# Nanobody substitutions against the MgtE intracellular domain

The target is a magnesium transporter MgtE intracellular domain-containing protein.

Target sequence: MSGRYGNGSDPLAAISTSPEVLATLRLHLRTIEQSADTLQVHLASERAQGFVEALEVLKVLKPAELESLYLIMDDAAQARVTALLL

Starting nanobody, numbered sequentially: QVQLVESGGGLVQAGDSLRLSCAASGRTSSIKTTAWFRQAPGKEREFVAAILLGDGSTYYADSVRGRFTISKDNAKNTVNLRMNSLKSEDTAIYYCAARLSRLPSGIAEPDSWAYWGQGTQVTVSS

Predicted structure:
Amino acid sequence: MSGRYGNGSDPLAAISTSPEVLATLRLHLRTIEQSADTLQVHLASERAQGFVEALEVLKVLKPAELESLYLIMDDAAQARVTALLL
Amino acid sequence: QVQLVESGGGLVQAGDSLRLSCAASGRTSSIKTTAWFRQAPGKEREFVAAILLGDGSTYYADSVRGRFTISKDNAKNTVNLRMNSLKSEDTAIYYCAARLSRLPSGIAEPDSWAYWGQGTQVTVSS
Repeated sequence: MSGRYGNGSDPLAAISTSPEVLATLRLHLRTIEQSADTLQVHLASERAQGFVEALEVLKVLKPAELESLYLIMDDAAQARVTALLL
Repeated sequence: QVQLVESGGGLVQAGDSLRLSCAASGRTSSIKTTAWFRQAPGKEREFVAAILLGDGSTYYADSVRGRFTISKDNAKNTVNLRMNSLKSEDTAIYYCAARLSRLPSGIAEPDSWAYWGQGTQVTVSS
């Protein structure tokens, strides 16, 4: 795990699911964090939300866990936008 | 983050109408769904109504269907609950809630809602 969350503050650490789902969540999160401009942040955030919506429809996780994932992706997007504007 | 502030609560008589408002501030562009829950003394918090902000779809608990109307005001960034034909059993603290999911799944589950207001008291005397 590399990225700003991999150094001891992993927002996905509490999510218990299959390794493949977790790896995909981490890929979406990393893609948001590494976006080069605000358009790329928006596009990456929408793709991440789409993945979480699929998990929701298929009932892979509990409602509270799903909302936490939406928050995690949104927080990453907000943080990246802030960093790009500085 | 998002802050939600309810207003419009009060003491009314059975049969009266009352309008609650939920004002959202902060990072509101991520909010996809807003709801009202209520909690009567000694009871669990229960779902009242929700509105999907994108397409305006609405959902109601059976106990309020036909009497309450949830609506949004995009210009004021508020969500309103018009409560008609109030009954004593409607007495409760009413809470506004918001979440990032735009799907209707889990809509009646308090755990699926990320943000909550502090609540506004509605008291219906008979």

All structures and binding outcomes here are computed predictions, not measurements.

## Round 1: S30->Y

Problem: The binder's S30, in CDR1, hydrogen-bonds to target D74. How does tyrosine fare here?

Solution: The modelled interface deteriorates. Y30 lies against target L71, D74 and Q78 and hydrogen-bonds to D75 and Q78, while binder K32 gains a salt bridge to D74. However, binder R27, L100 and S101 lose contacts, so the ring may disturb its neighbours.

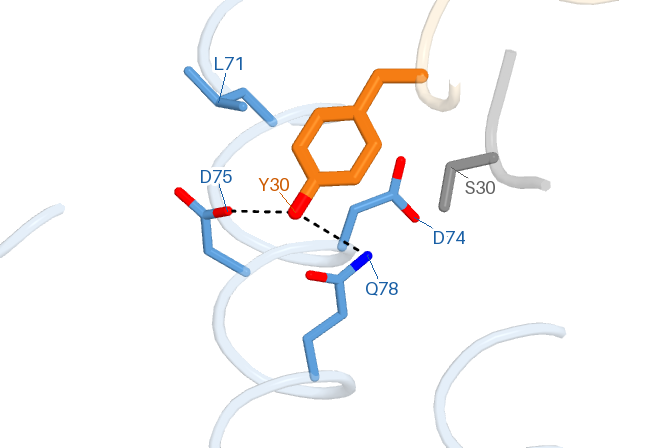
S30->Y beside target L71, D74, D75 and Q78, with the old side chain gray, the new one orange and target residues blue. In every panel, a dashed line is a polar contact in that particular model; the text goes by what most predictions agree on, which may be fewer bonds.

## Round 2: S30->R

Problem: What if arginine replaces the same serine, with its hydrogen bond to target D74?

Solution: Predicted affinity increases, and S30->R enters the baseline. R30 rests against D74 and forms salt bridges with target D74 and D75. A flexible, positive side chain probably suits this acidic patch.

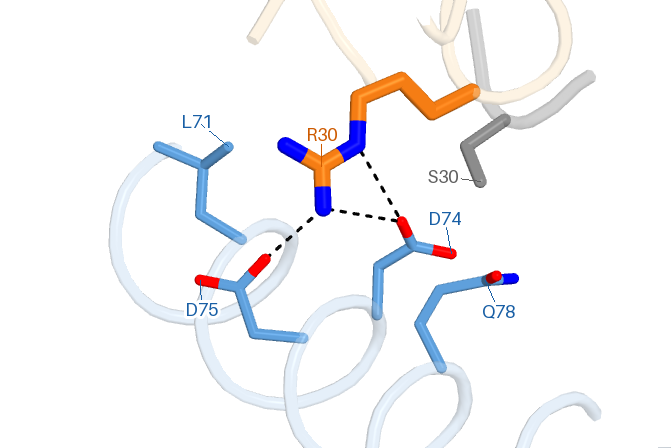
S30->R with target L71, D74, D75 and Q78.

## Round 3: R99->I

Problem: The binder's R99, in CDR3, only grazes target E67. What does isoleucine do there?

Solution: The design comes out far behind in the prediction, with no reliable bound arrangement. So faint a contact does not explain this. Arginine may support the loop's shape or offset the target's negative charge.

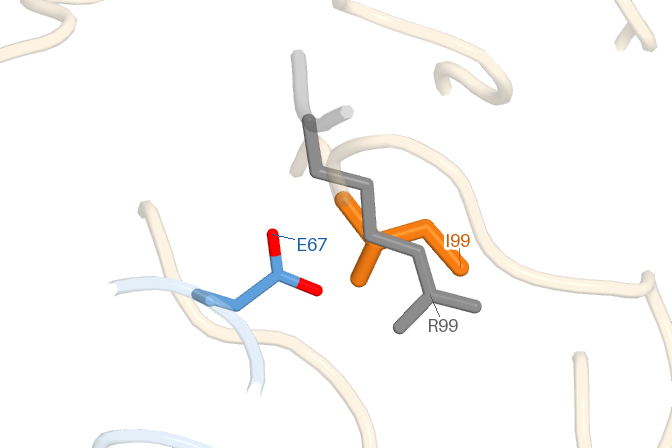
R99->I near target E67.

## Round 4: D111->Y

Problem: In CDR3, binder D111 brushes target P63 and A64. What follows from a tyrosine?

Solution: Predicted affinity decreases. Y111 only skims A64, so the ring finds little to hold. The contacts offer no clear cause for the decline.

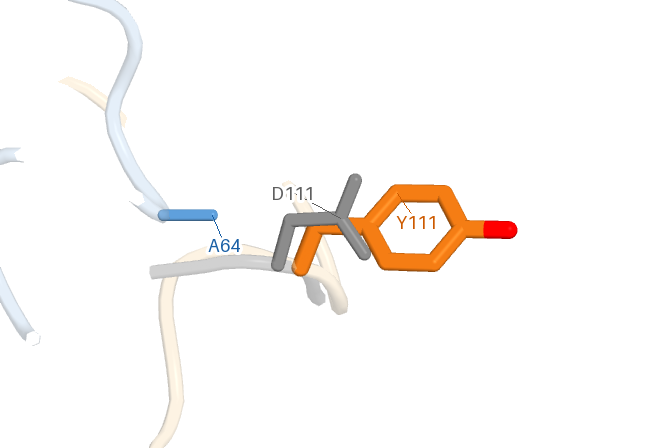
D111->Y near target A64.

## Round 5: L100->S

Problem: The binder's CDR3 residue L100 lies against target Y70, L71 and D74, and its backbone hydrogen-bonds to E67. How does serine compare?

Solution: The modelled interface holds about level, and the baseline keeps leucine. S100 retains the backbone bond and the Y70 contact and adds a hydrogen bond to E67. Binder R30 reaches target L71 and binder Y115 bonds to E67, while binder S101 loses its backbone bond. These gains may offset the lost packing in this setting.

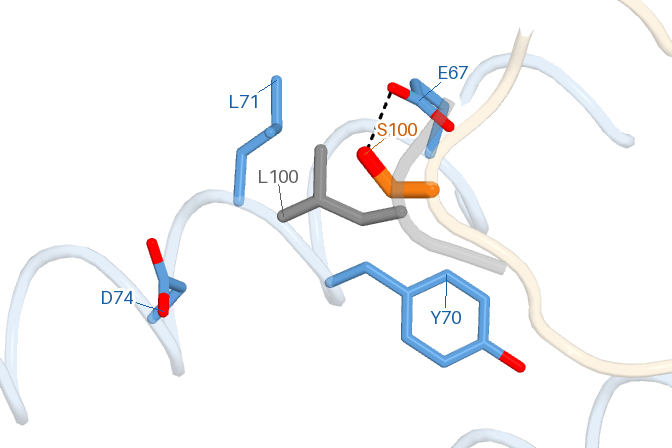
L100->S with target E67, Y70, L71 and D74.

## Round 6: R99->S

Problem: Binder R99 makes only glancing contact with target E67. What happens with a small, polar serine?

Solution: Predicted affinity decreases sharply, and the binder cannot be placed with confidence. Serine shares isoleucine's fate, which suggests that the missing arginine matters more than the replacement's polarity.

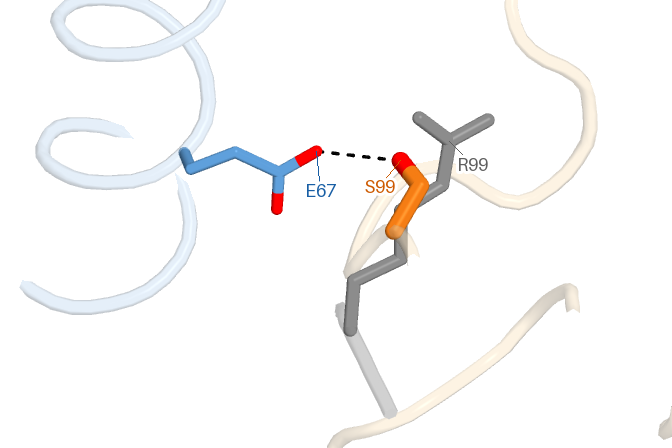
R99->S near target E67.

## Round 7: R99->Y

Problem: How does a large aromatic side chain fare in place of binder R99, at the fringe of target E67?

Solution: The modelled interface deteriorates severely, again without a trustworthy placement. Bulk does not stand in for arginine, whose charge or particular shape seems to be needed.

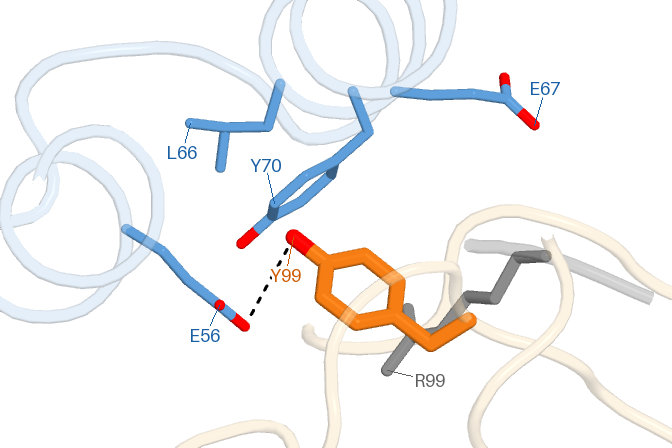
R99->Y with target E56, L66, E67 and Y70.

## Round 8: S112->V

Problem: The binder's S112, in CDR3, lightly touches target P63 and E67. What does valine change?

Solution: This design falls behind in the prediction. V112 settles against P63, and binder R99 gains salt bridges to target E56 and E67. Yet binder L100 leaves target D74, and binder S101 loses its backbone bond to E67. The branched side chain may shift the loop unfavorably.

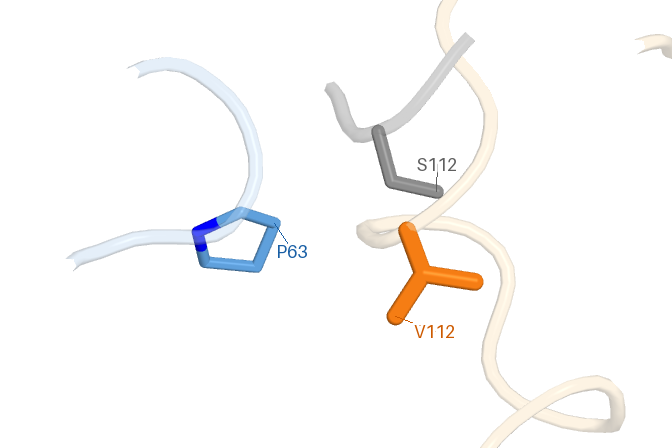
S112->V beside target P63.

## Round 9: S101->G

Problem: Binder S101, in CDR3, hydrogen-bonds to target E56, rests on Y70 and bonds to E67 through its backbone. What comes of removing its side chain?

Solution: The modelled interface improves, and S101->G joins S30->R in the baseline. G101 keeps only the backbone bond to E67. The contacts do not explain the gain, though glycine may let the loop adopt a less strained shape.

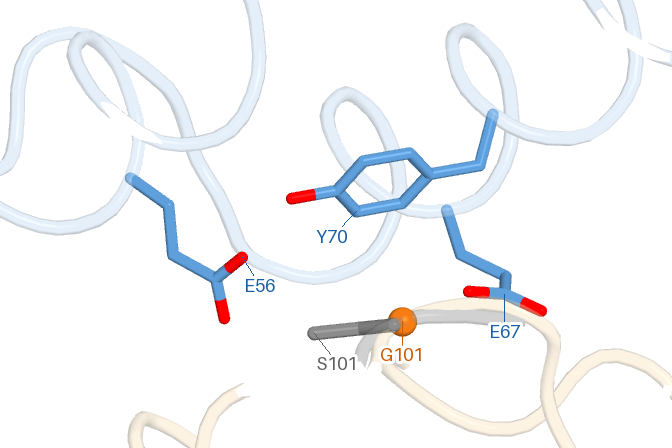
S101->G with target E56, E67 and Y70.

## Round 10: Y115->F

Problem: The binder's Y115, at the end of CDR3, leans on target L71. What is the effect of dropping its hydroxyl?

Solution: Predicted affinity is essentially unchanged, so tyrosine stays. F115 meets L71 too, suggesting that the ring does the work against this hydrophobic residue.

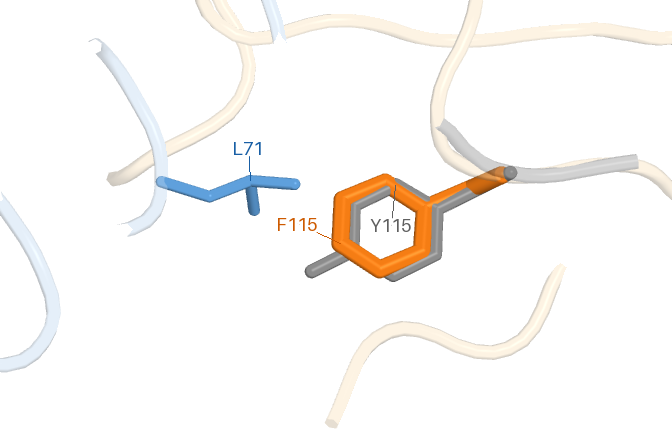
Y115->F beside target L71.

## Round 11: L100->S

Problem: Binder L100 still contacts target Y70, L71 and D74, with a backbone bond to E67. How does serine fare now that glycine is its neighbour?

Solution: This time the design comes out behind in the prediction. S100 hydrogen-bonds to E67 but loses all of leucine's packing. Binder R30 shifts its packing from D74 to L71, and binder G101 and S105 lose their bonds to target E67 and E56. Beside a flexible glycine, the loop may depend more on leucine as an anchor.

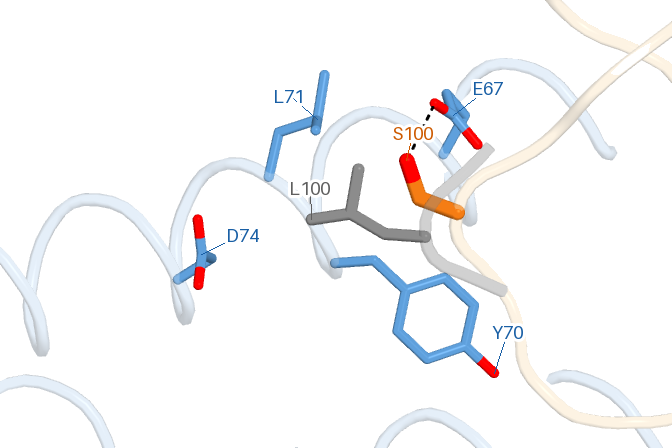
L100->S on the G101 baseline, with target E67, Y70, L71 and D74.

## Round 12: S112->T

Problem: Binder S112 now sits against target P63. What does threonine, with its extra methyl group, do?

Solution: Predicted affinity decreases. T112 keeps the P63 contact, but binder E109 loses its own. Threonine and valine both branch next to the backbone, a shape this position apparently accommodates poorly.

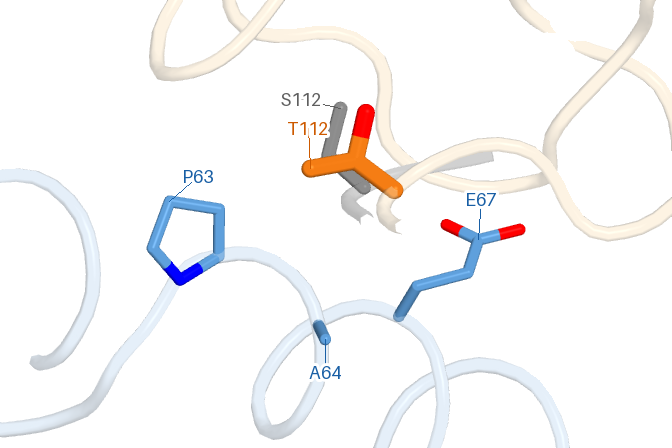
S112->T with target P63, A64 and E67.

## Round 13: L103->G

Problem: The binder's L103, in CDR3, lies across target E53 and E56. What does glycine bring here?

Solution: The modelled interface deteriorates greatly. G103 hardly reaches E56. Binder S105 now bonds to E56 through its backbone instead, and binder R27 gains a hydrogen bond to target Q78. Leucine probably supplies important packing against the carbon stems of the glutamates.

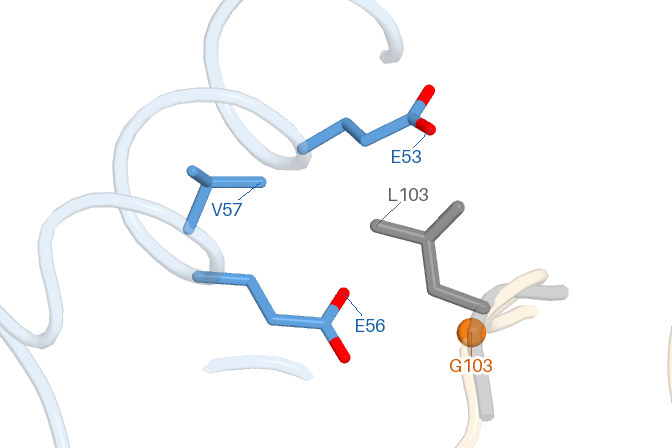
L103->G with target E53, E56 and V57.

## Round 14: Y115->M

Problem: How does a flexible methionine compare with binder Y115, which rests on target L71?

Solution: The design lands far behind in the prediction. M115 leaves L71 and just brushes target E67. Binder R99 gains a salt bridge to target E56, among other shifts, but binder G101 and S105 lose hydrogen bonds and L100 leaves target D74. Since phenylalanine is tolerated, an aromatic ring likely steadies the binder's position.

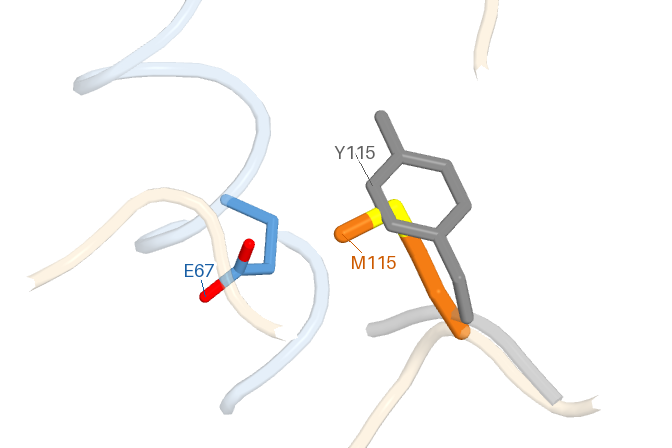
Y115->M near target E67, with the old binder overlaid on the new pose.

## Round 15: G106->Y

Problem: Binder G106, in CDR3, has no consistent contact with the target. What happens with tyrosine?

Solution: Predicted affinity increases, and the baseline takes on G106->Y. The ring nestles against target E56, P63 and L66. Covering this partly hydrophobic surface seems to outweigh the loss of binder S105's hydrogen bond to E56 and binder S112's contact with P63.

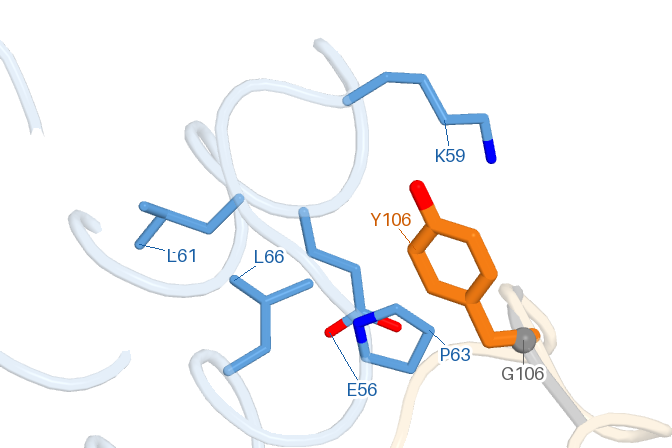
G106->Y with target E56, K59, L61, P63 and L66.

## Round 16: L100->F

Problem: Binder L100 fits against target Y70, L71 and D74 and keeps its backbone bond to E67. How does the larger phenylalanine do?

Solution: The modelled interface deteriorates markedly. F100 makes the same contacts, and binder S112 regains target P63, so the contacts leave the result unexplained. The rigid ring may be too bulky for the site.

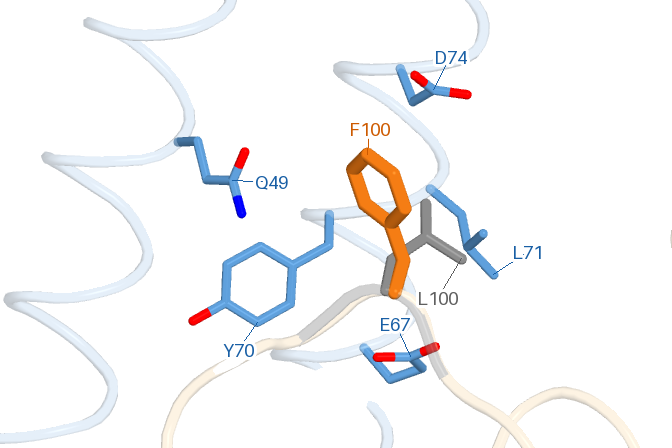
L100->F with target Q49, E67, Y70, L71 and D74.

## Round 17: S105->L

Problem: The binder's S105, in CDR3, now rests against target E56. What does leucine change?

Solution: The design comes out about even in the prediction, and serine stays. L105 touches target E56 and K59, while binder Y115 loses target L71. The gain and loss may cancel.

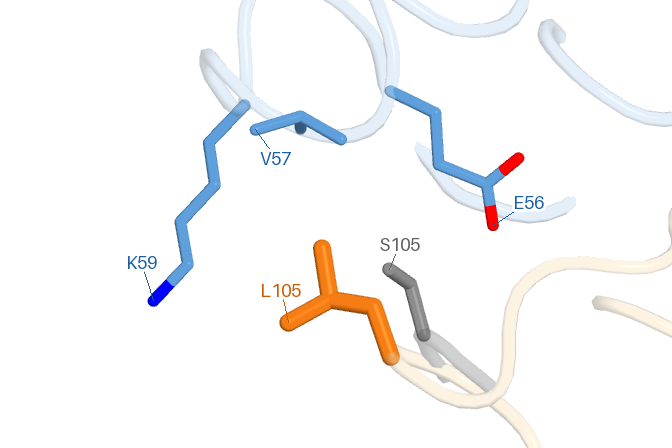
S105->L with target E56, V57 and K59.

## The final design: S30->R + S101->G + G106->Y

The best design carries these three substitutions. It comes out far ahead of the start in the prediction, with a confidently modelled interface.

Final sequence: QVQLVESGGGLVQAGDSLRLSCAASGRTSRIKTTAWFRQAPGKEREFVAAILLGDGSTYYADSVRGRFTISKDNAKNTVNLRMNSLKSEDTAIYYCAARLGRLPSYIAEPDSWAYWGQGTQVTVSS

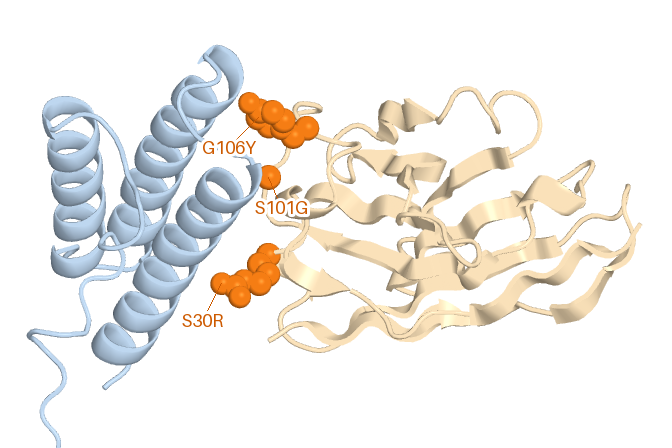
The whole final complex, with the target pale blue, the binder pale orange and the side chains that differ from the start as orange spheres.

## What this target wants from a binder

The predictions favor positive side chains facing the target's acidic helical surface. Binder R27 and R30 pair with target D74 and D75, and binder R102 with target E46 and E53, although only position 30 is tested among these. Binder R99 appears essential despite its scant contact.

They also favor well-fitted packing from CDR3: leucine at 100 against target Y70 and L71, leucine at 103 across E53 and E56, tyrosine at 106 on P63 and L66, and tyrosine or phenylalanine at 115 on L71. Glycine is preferred to serine at binder position 101 and keeps the backbone bond to target E67.

In the binder, the predictions argue against replacing R99, stripping the side chain from 103, or putting methionine at 115. They also disfavor tyrosine at 30 or 111, valine or threonine at 112, and phenylalanine at 100, where serine is also costly once G101 is present.